# A minibinder for a looped surface of dihydroneopterin aldolase

A proline sits midway along a long loop of 7,8-dihydroneopterin aldolase from Deinococcus. That loop, a short helix and neighbouring strands form the site for a 64-residue minibinder. All structures and binding changes here come from computation, and none from experiment.

Target sequence: MNSRVVLQGLEFFARHGVFAAETELGARFVVDAELHYPFADLNDDLSGAVNYAEAYALIAQLVTQERFDLIETLAARIARGLLAAHLPLQRVTVRVHKPAAPVAGIFRDIYAELTLDRETQSA

Starting binder: MIKFTKELLVKIIKAAGLYNPGSKEKLVEDQADFMLEKYEKKGPKGEIAEYFELLYIRFKPYFN

The two are predicted to dock like this:
């Protein structure tokens, strides 16, 4: 199974970062989320799918209403939140971008990426 | 030592994308006023100025 829906380039203004000025002033963050789940048995019915509007809303809530020092931590929080809230998900990949990272250099972007699989539960 | 004016902060904000998504030009200026206020409160050797200098070095090549 390799089917997925991708939420790409979700833009937020938030206060993540270790630099005190980042927390005080805020910055733009971008999130990508790959929602991996089976498409084969959907029967054109939303009940078996991941509702991407709800996934977006959860990501927005986590990014804008929680604060972390590290984008790695935010990525992990989003991945765990998506798996917990969306039963059909088998795997999620989350990228958290920090385009305005305060590093004295010339580069397009810095991001953290995490892939998390749903753990198989014993009955 | 770099002196950060409102005009310079507007350039940094636009190049670095330090604004709310979908913001109008007026909202960029409001963000610049906010950042300038914090910069002036902390002084030219404080933590706000240090952050601005890193952004300036990084994004100056992209100013128009």
């Amino acid at each position: 199974m390799n089917s997925r829906v991708v939420l790409q380039g979700l833009e937020f203004f938030a206060r993540h970062g270790v630099f005190a000025a980042e927390t005080e002033l805020g910055a733009r963050f971008v999130v990508d989320a790959e929602l991996h789940y089976p498409f084969a048995d959907l029967n054109d019915d939303l009940s078996g799918a991941v509702n991407y509007a709800e996934a977006y809303a959860l990501i927005a809530q986590l990014v804008t209403q929680e604060r972390f020092d590290l984008i790695e931590t935010l990525a992990a929080r989003i991945a765990r939140g998506l798996l917990a809230a969306h039963l059909p998900l088998q795997r999620v990949t989350v990228r958290v971008h920090k385009p305005a990272a305060p590093v004295a250099g010339i580069f397009r972007d810095i991001y953290a990426e995490l892939t998390l699989d749903r753990e198989t539960q014993s009955a | 030592m770099i002196k950060f004016t409102k005009e310079l902060l507007v350039k940094i904000i636009k190049a670095a994308g330090l604004y709310n998504p979908g913001s109008k030009e007026k909202l960029v200026e409001d963000q610049a006023d906010f950042m300038l206020e914090k910069y002036e409160k902390k002084g030219p050797k404080g933590e706000i100025a240090e952050y601005f200098e890193l952004l300036y070095i990084r994004f100056k090549p992209y100013f128009n």

Each design makes replacements in the baseline, the best binder up to that point, and is compared with it.

## The third helix and the binder's loop

Would the R58E variant bind the target better or worse than the baseline? Far worse, by prediction. From the binder's third helix, R58 hydrogen-bonds to the backbone of target P99, A101, F107 and R108 and rests against F107. Glutamate cannot donate such bonds, which probably explains why no reliable complex emerges.

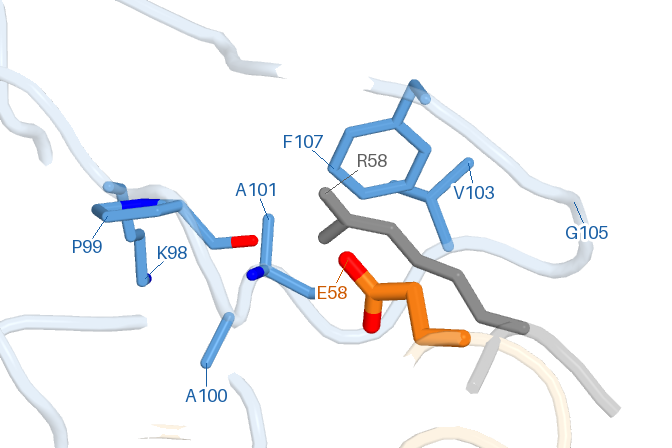
R58E near target P99, A101 and F107, with the old side chain gray, the new one orange and target residues blue. In every panel, a dashed line is a polar contact in that particular model; only those that persist from model to model count as bonds in the text.

How does P61Y bind compared with the baseline? It is predicted to bind more weakly. Proline and tyrosine both touch target I106, and binder E50 gains contact with target F19, so the contacts do not explain the loss.

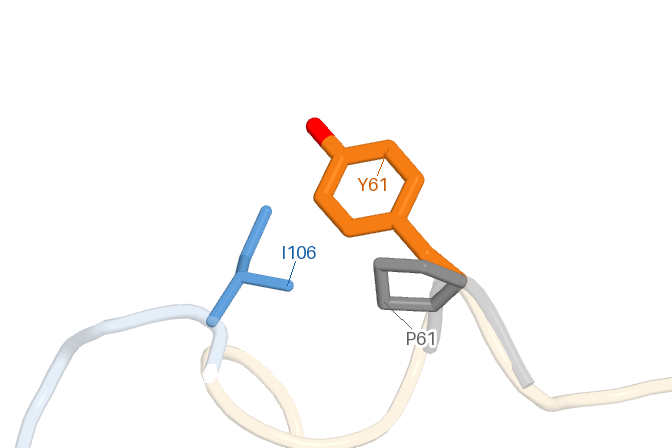
P61Y beside target I106.

Does N20E hold onto the target as well as before? Yes, and the prediction is even better. This position in the binder's loop lies against target F13 with either residue. A longer side chain may suit the ring, though no new contact shows it. N20E enters the baseline.

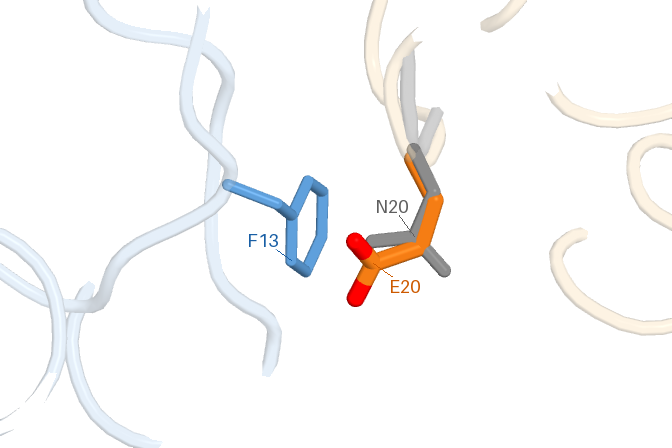
N20E beside target F13.

Would R58F bind better or worse? The predicted binding is much worse, with no dependable pose. A phenyl ring offers packing surface but cannot replace arginine's hydrogen bonds to the target's long loop.

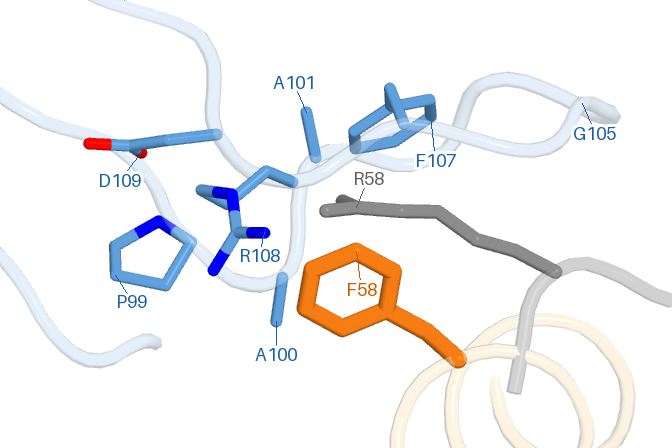
R58F near target P99, A101, F107 and R108.

How does G17N/M35F/I48L/F59Y compare? Its expected binding is about the same, so the baseline stands. N17 keeps a backbone hydrogen bond to target R28 and adds packing there, F35 stays on target L25, and L48 reaches L25 as well as target A21. Y59 trades packing on target A100 for a hydrogen bond to the P99 backbone. The binder's loop gains further contacts with R28, while R58 loses its bond to target R108. Gains and losses may cancel.

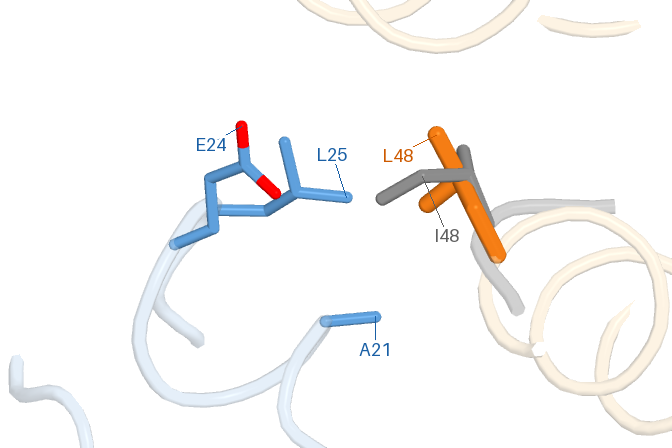
I48L, one of this design's replacements, near target A21, E24 and L25.

Does E20L hold on as well as before? Yes, just as well in the prediction, and E20 stays. Leucine keeps target F13 and adds F12, which binder P21 no longer touches. Negative charge therefore seems unnecessary here.

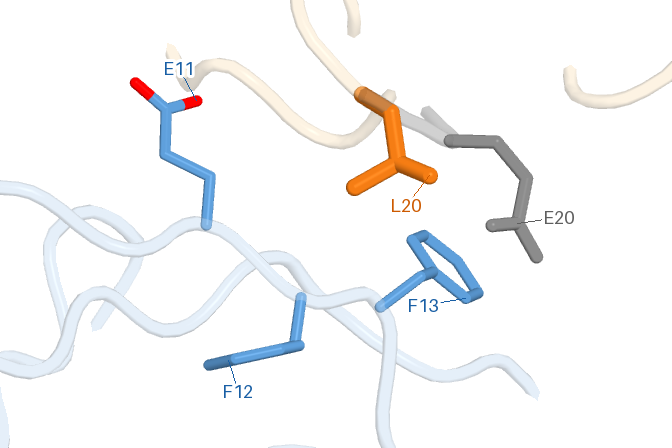
E20L near target E11, F12 and F13.

## The edges of the interface

Would Y62A bind better or worse? Worse, as modelled. Binder Y62 lies against I106 in the target's long loop, whereas alanine makes no lasting contact. Uncovering that hydrophobic side chain is the likely cost.

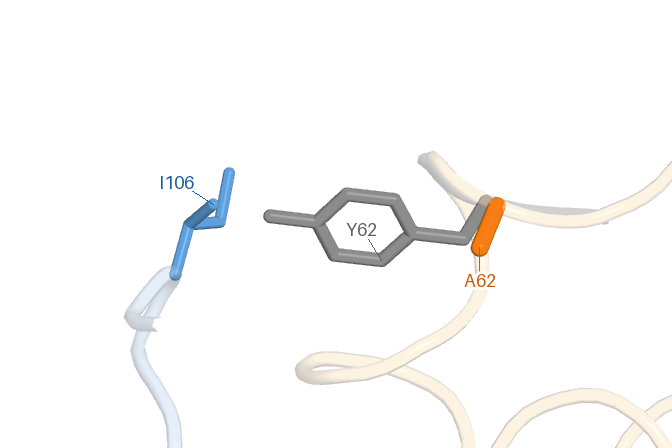
Y62A beside target I106.

How does L18I compare with the baseline? Its computed binding is weaker. Binder L18 touches both A27 and A100 of the target, but isoleucine retains only A100. Branching closer to the backbone apparently fits this space less well.

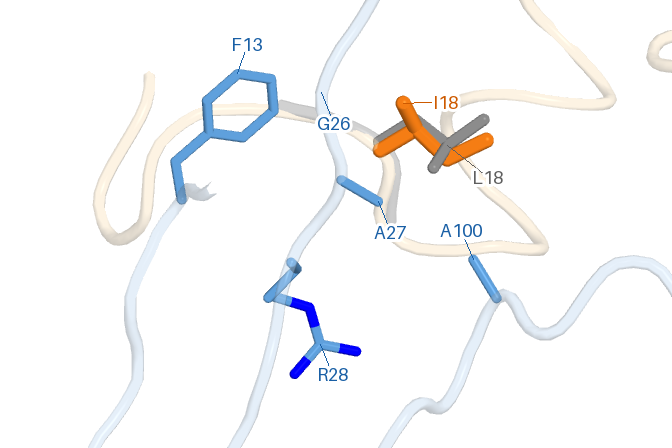
L18I near target A27, R28 and A100.

Does K42R hold on as well as before? Yes, predicted binding is about level, and the replacement is not kept. In the binder's second helix, K42 has no persistent target contact, while arginine forms a salt bridge with target E24. Competition from water may leave that pairing worth little.

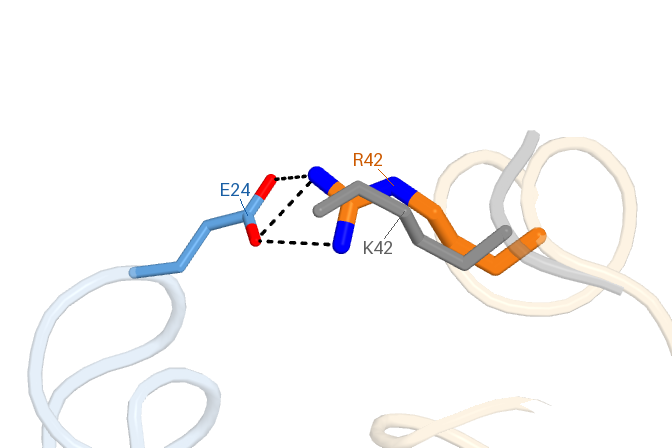
K42R beside target E24.

## The face spanning the target's strands, loop and helix

Would L18M/P21W/F59L/Y62H bind better or worse? Far worse, according to the prediction. In the baseline, L18 meets target A27 and A100, P21 meets E11 and F12, F59 meets A100, and Y62 meets I106. With all of these altered, the binder has no trustworthy placement, and no single replacement can be blamed.

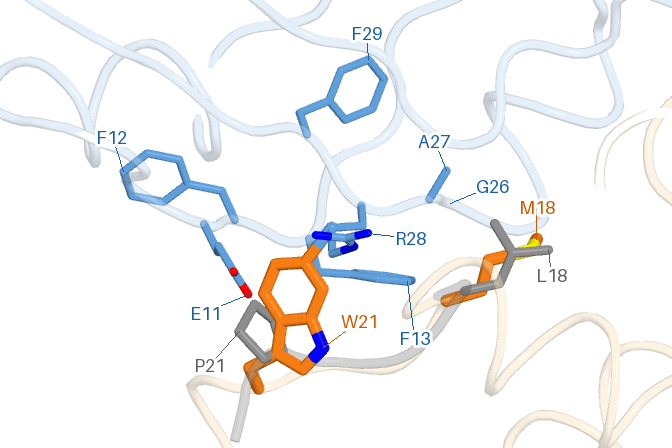
L18M and P21W near target E11, F12, A27 and R28.

How does A16K compare? It is expected to bind much more weakly, and no convincing complex forms. A16, in the binder's first helix, only grazes target R28 and A100. A long, positive lysine may crowd this spot or be repelled by nearby target arginines.

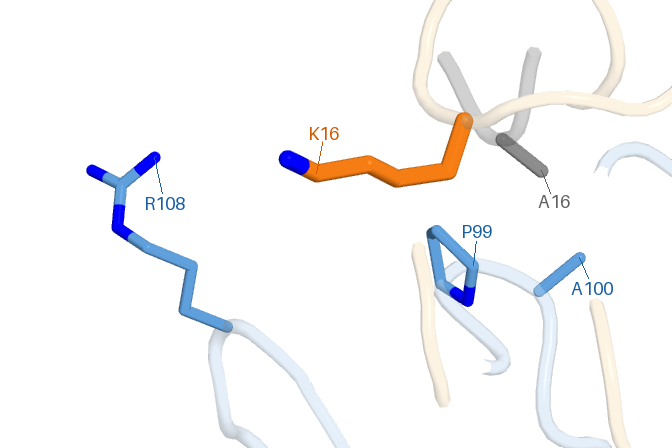
A16K near target P99, A100 and R108.

Does P21Y/K38M/I48T/Y51E hold on as well as before? No, it is predicted to hold far less well, without a credible pose. The design alters P21 on target E11 and F12, K38 on E24 and L25, I48 on A21, and Y51 on A21, E22, L25 and P102. Putting a negative charge near target E22 in place of a broad ring is a plausible cause, but this is not isolated.

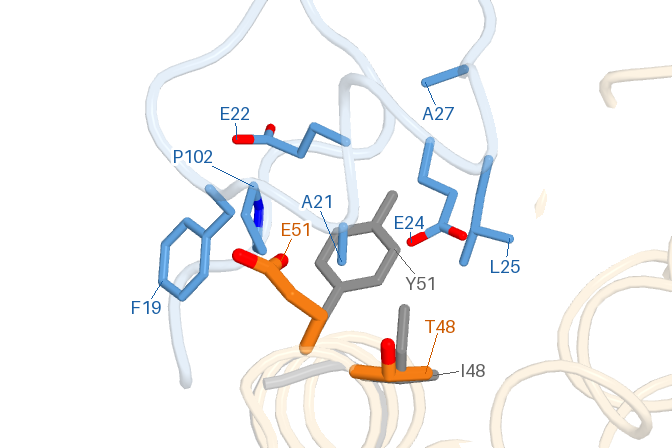
Y51E and I48T laid onto the earlier design's pose, near target A21, E22, L25 and P102.

Would M35A bind better or worse? Better, by prediction. Alanine in the binder's second helix still touches target L25, as methionine does. Binder Y19 gains packing and a backbone hydrogen bond with target R28, and Y51 gains target F19, while K38 loses its contacts with E24 and L25, salt bridge included. The smaller residue may let the binder settle differently. M35A is carried forward.

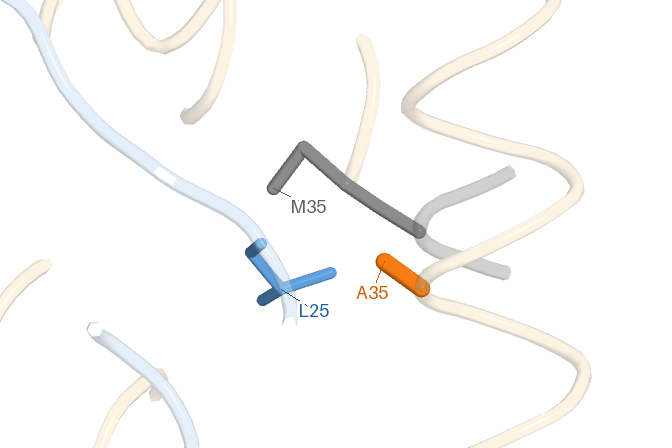
M35A beside target L25.

How does R58Y compare with the baseline? Its modelled binding is far weaker, with no reliable placement. Tyrosine's hydroxyl can donate a hydrogen bond, but seemingly cannot stand in for arginine's network with the target backbone or make up for its fit against G105 and F107.

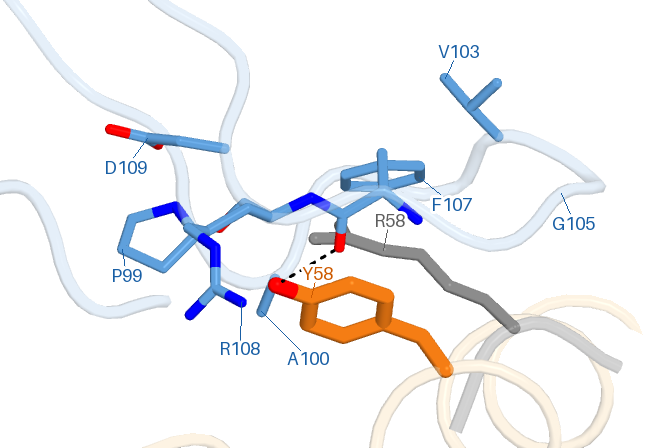
R58Y near target P99, G105, F107 and R108.

## The target's short helix and its surroundings

Does Y51H hold on as well as before? No, it is predicted to hold less well. Binder Y51 spans target F19, A21, E22, L25 and P102, whereas histidine keeps only A21 and P102. Binder L54 also shifts from target F19 to A104. Although K38 regains its salt bridge with target E24, the smaller, more polar ring probably covers too little of the patch.

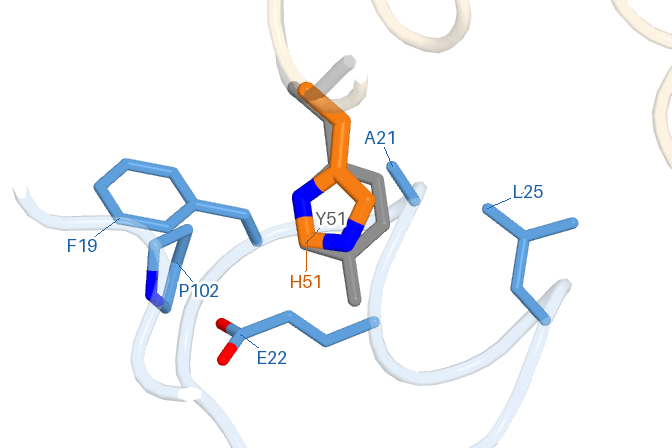
Y51H near target F19, A21, E22, L25 and P102.

Would K38L bind better or worse? The prediction says better. In this baseline, binder K38 hardly reaches target E24, while leucine nestles against both E24 and L25. Binder E47 also moves away from the like charge of E24 and touches target A20, though Y51 loses L25. Nonpolar packing seems more useful here than a loosely engaged charge, and K38L joins the baseline.

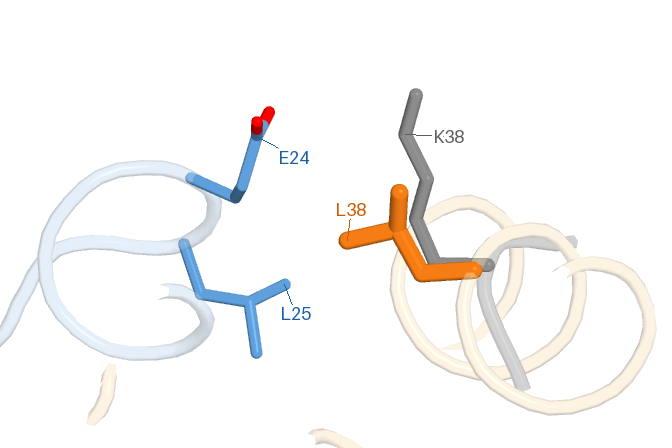
K38L beside target E24 and L25.

How does E47D compare? Its computed binding is essentially unchanged, so E47 remains. Both acids touch target F19 and A20 and hydrogen-bond to the A20 backbone. Aspartate adds a bond to the target A21 backbone, and binder G17 gains one to target R28, without evident benefit.

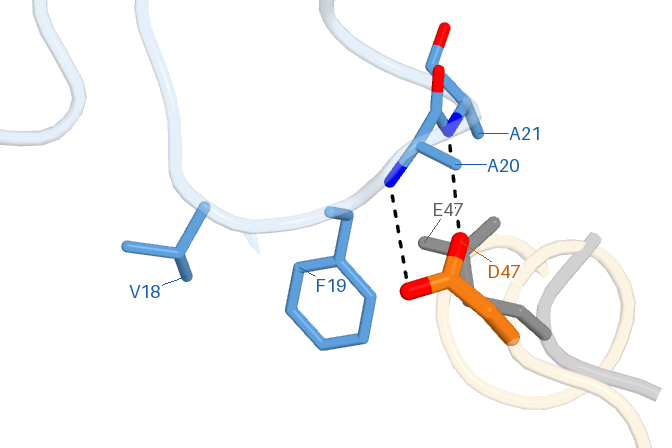
E47D near target F19, A20 and A21.

Does Y19V/S23A/I48V/E50Y hold on as well as before? Yes, and it is predicted to do better, becoming the new baseline. Binder V19 gives up tyrosine's contacts with target R28 and just brushes F13. Position 23 has no steady target contact with either residue, and V48 only skims target A21, where isoleucine packs. Y50 takes over from glutamate against target F19, and binder P21 regains target F12. An aromatic partner for F19 could help, but these replacements cannot be credited separately.

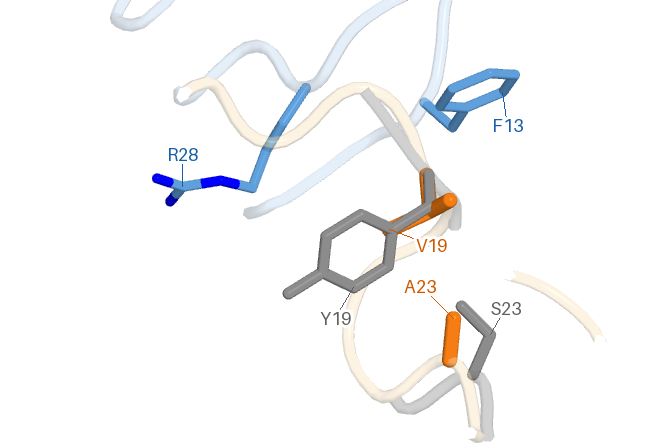
Y19V and S23A near target F13 and R28.

## The whole interface

The best design carries Y19V/N20E/S23A/M35A/K38L/I48V/E50Y. It has a confidently modelled interface and is predicted to bind far better than the starting binder.

Final binder: MIKFTKELLVKIIKAAGLVEPGAKEKLVEDQADFALELYEKKGPKGEVAYYFELLYIRFKPYFN

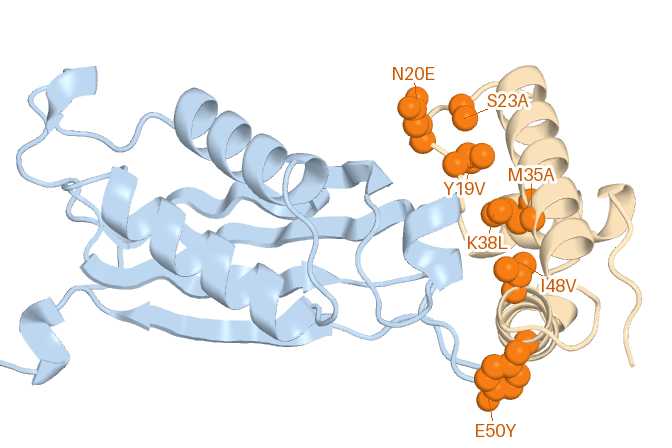
The final complex, with the target pale blue, the binder pale orange and side chains that differ from the start as orange spheres.

What does this target want from a binder? The predictions favor arginine at position 58, donating hydrogen bonds to the backbone of the target's long loop. Around it, they favor P61 and a large residue such as Y62 on target I106, and the broad ring of Y51 across target F19, A21, E22 and P102.

At target L25, they favor a nonpolar surface, with a small alanine at binder position 35 and leucine at 38. The binder's loop does best with leucine at 18 against target A27, and with glutamate or leucine at 20 against target F13. Tyrosine at 50 is supported only as part of a group.

The predictions argue against an acid or aromatic ring at 58, lysine at 16, isoleucine at 18, tyrosine at 61, and the smaller side chains tried at 51 and 62. An added salt bridge to target E24 brings no clear predicted gain.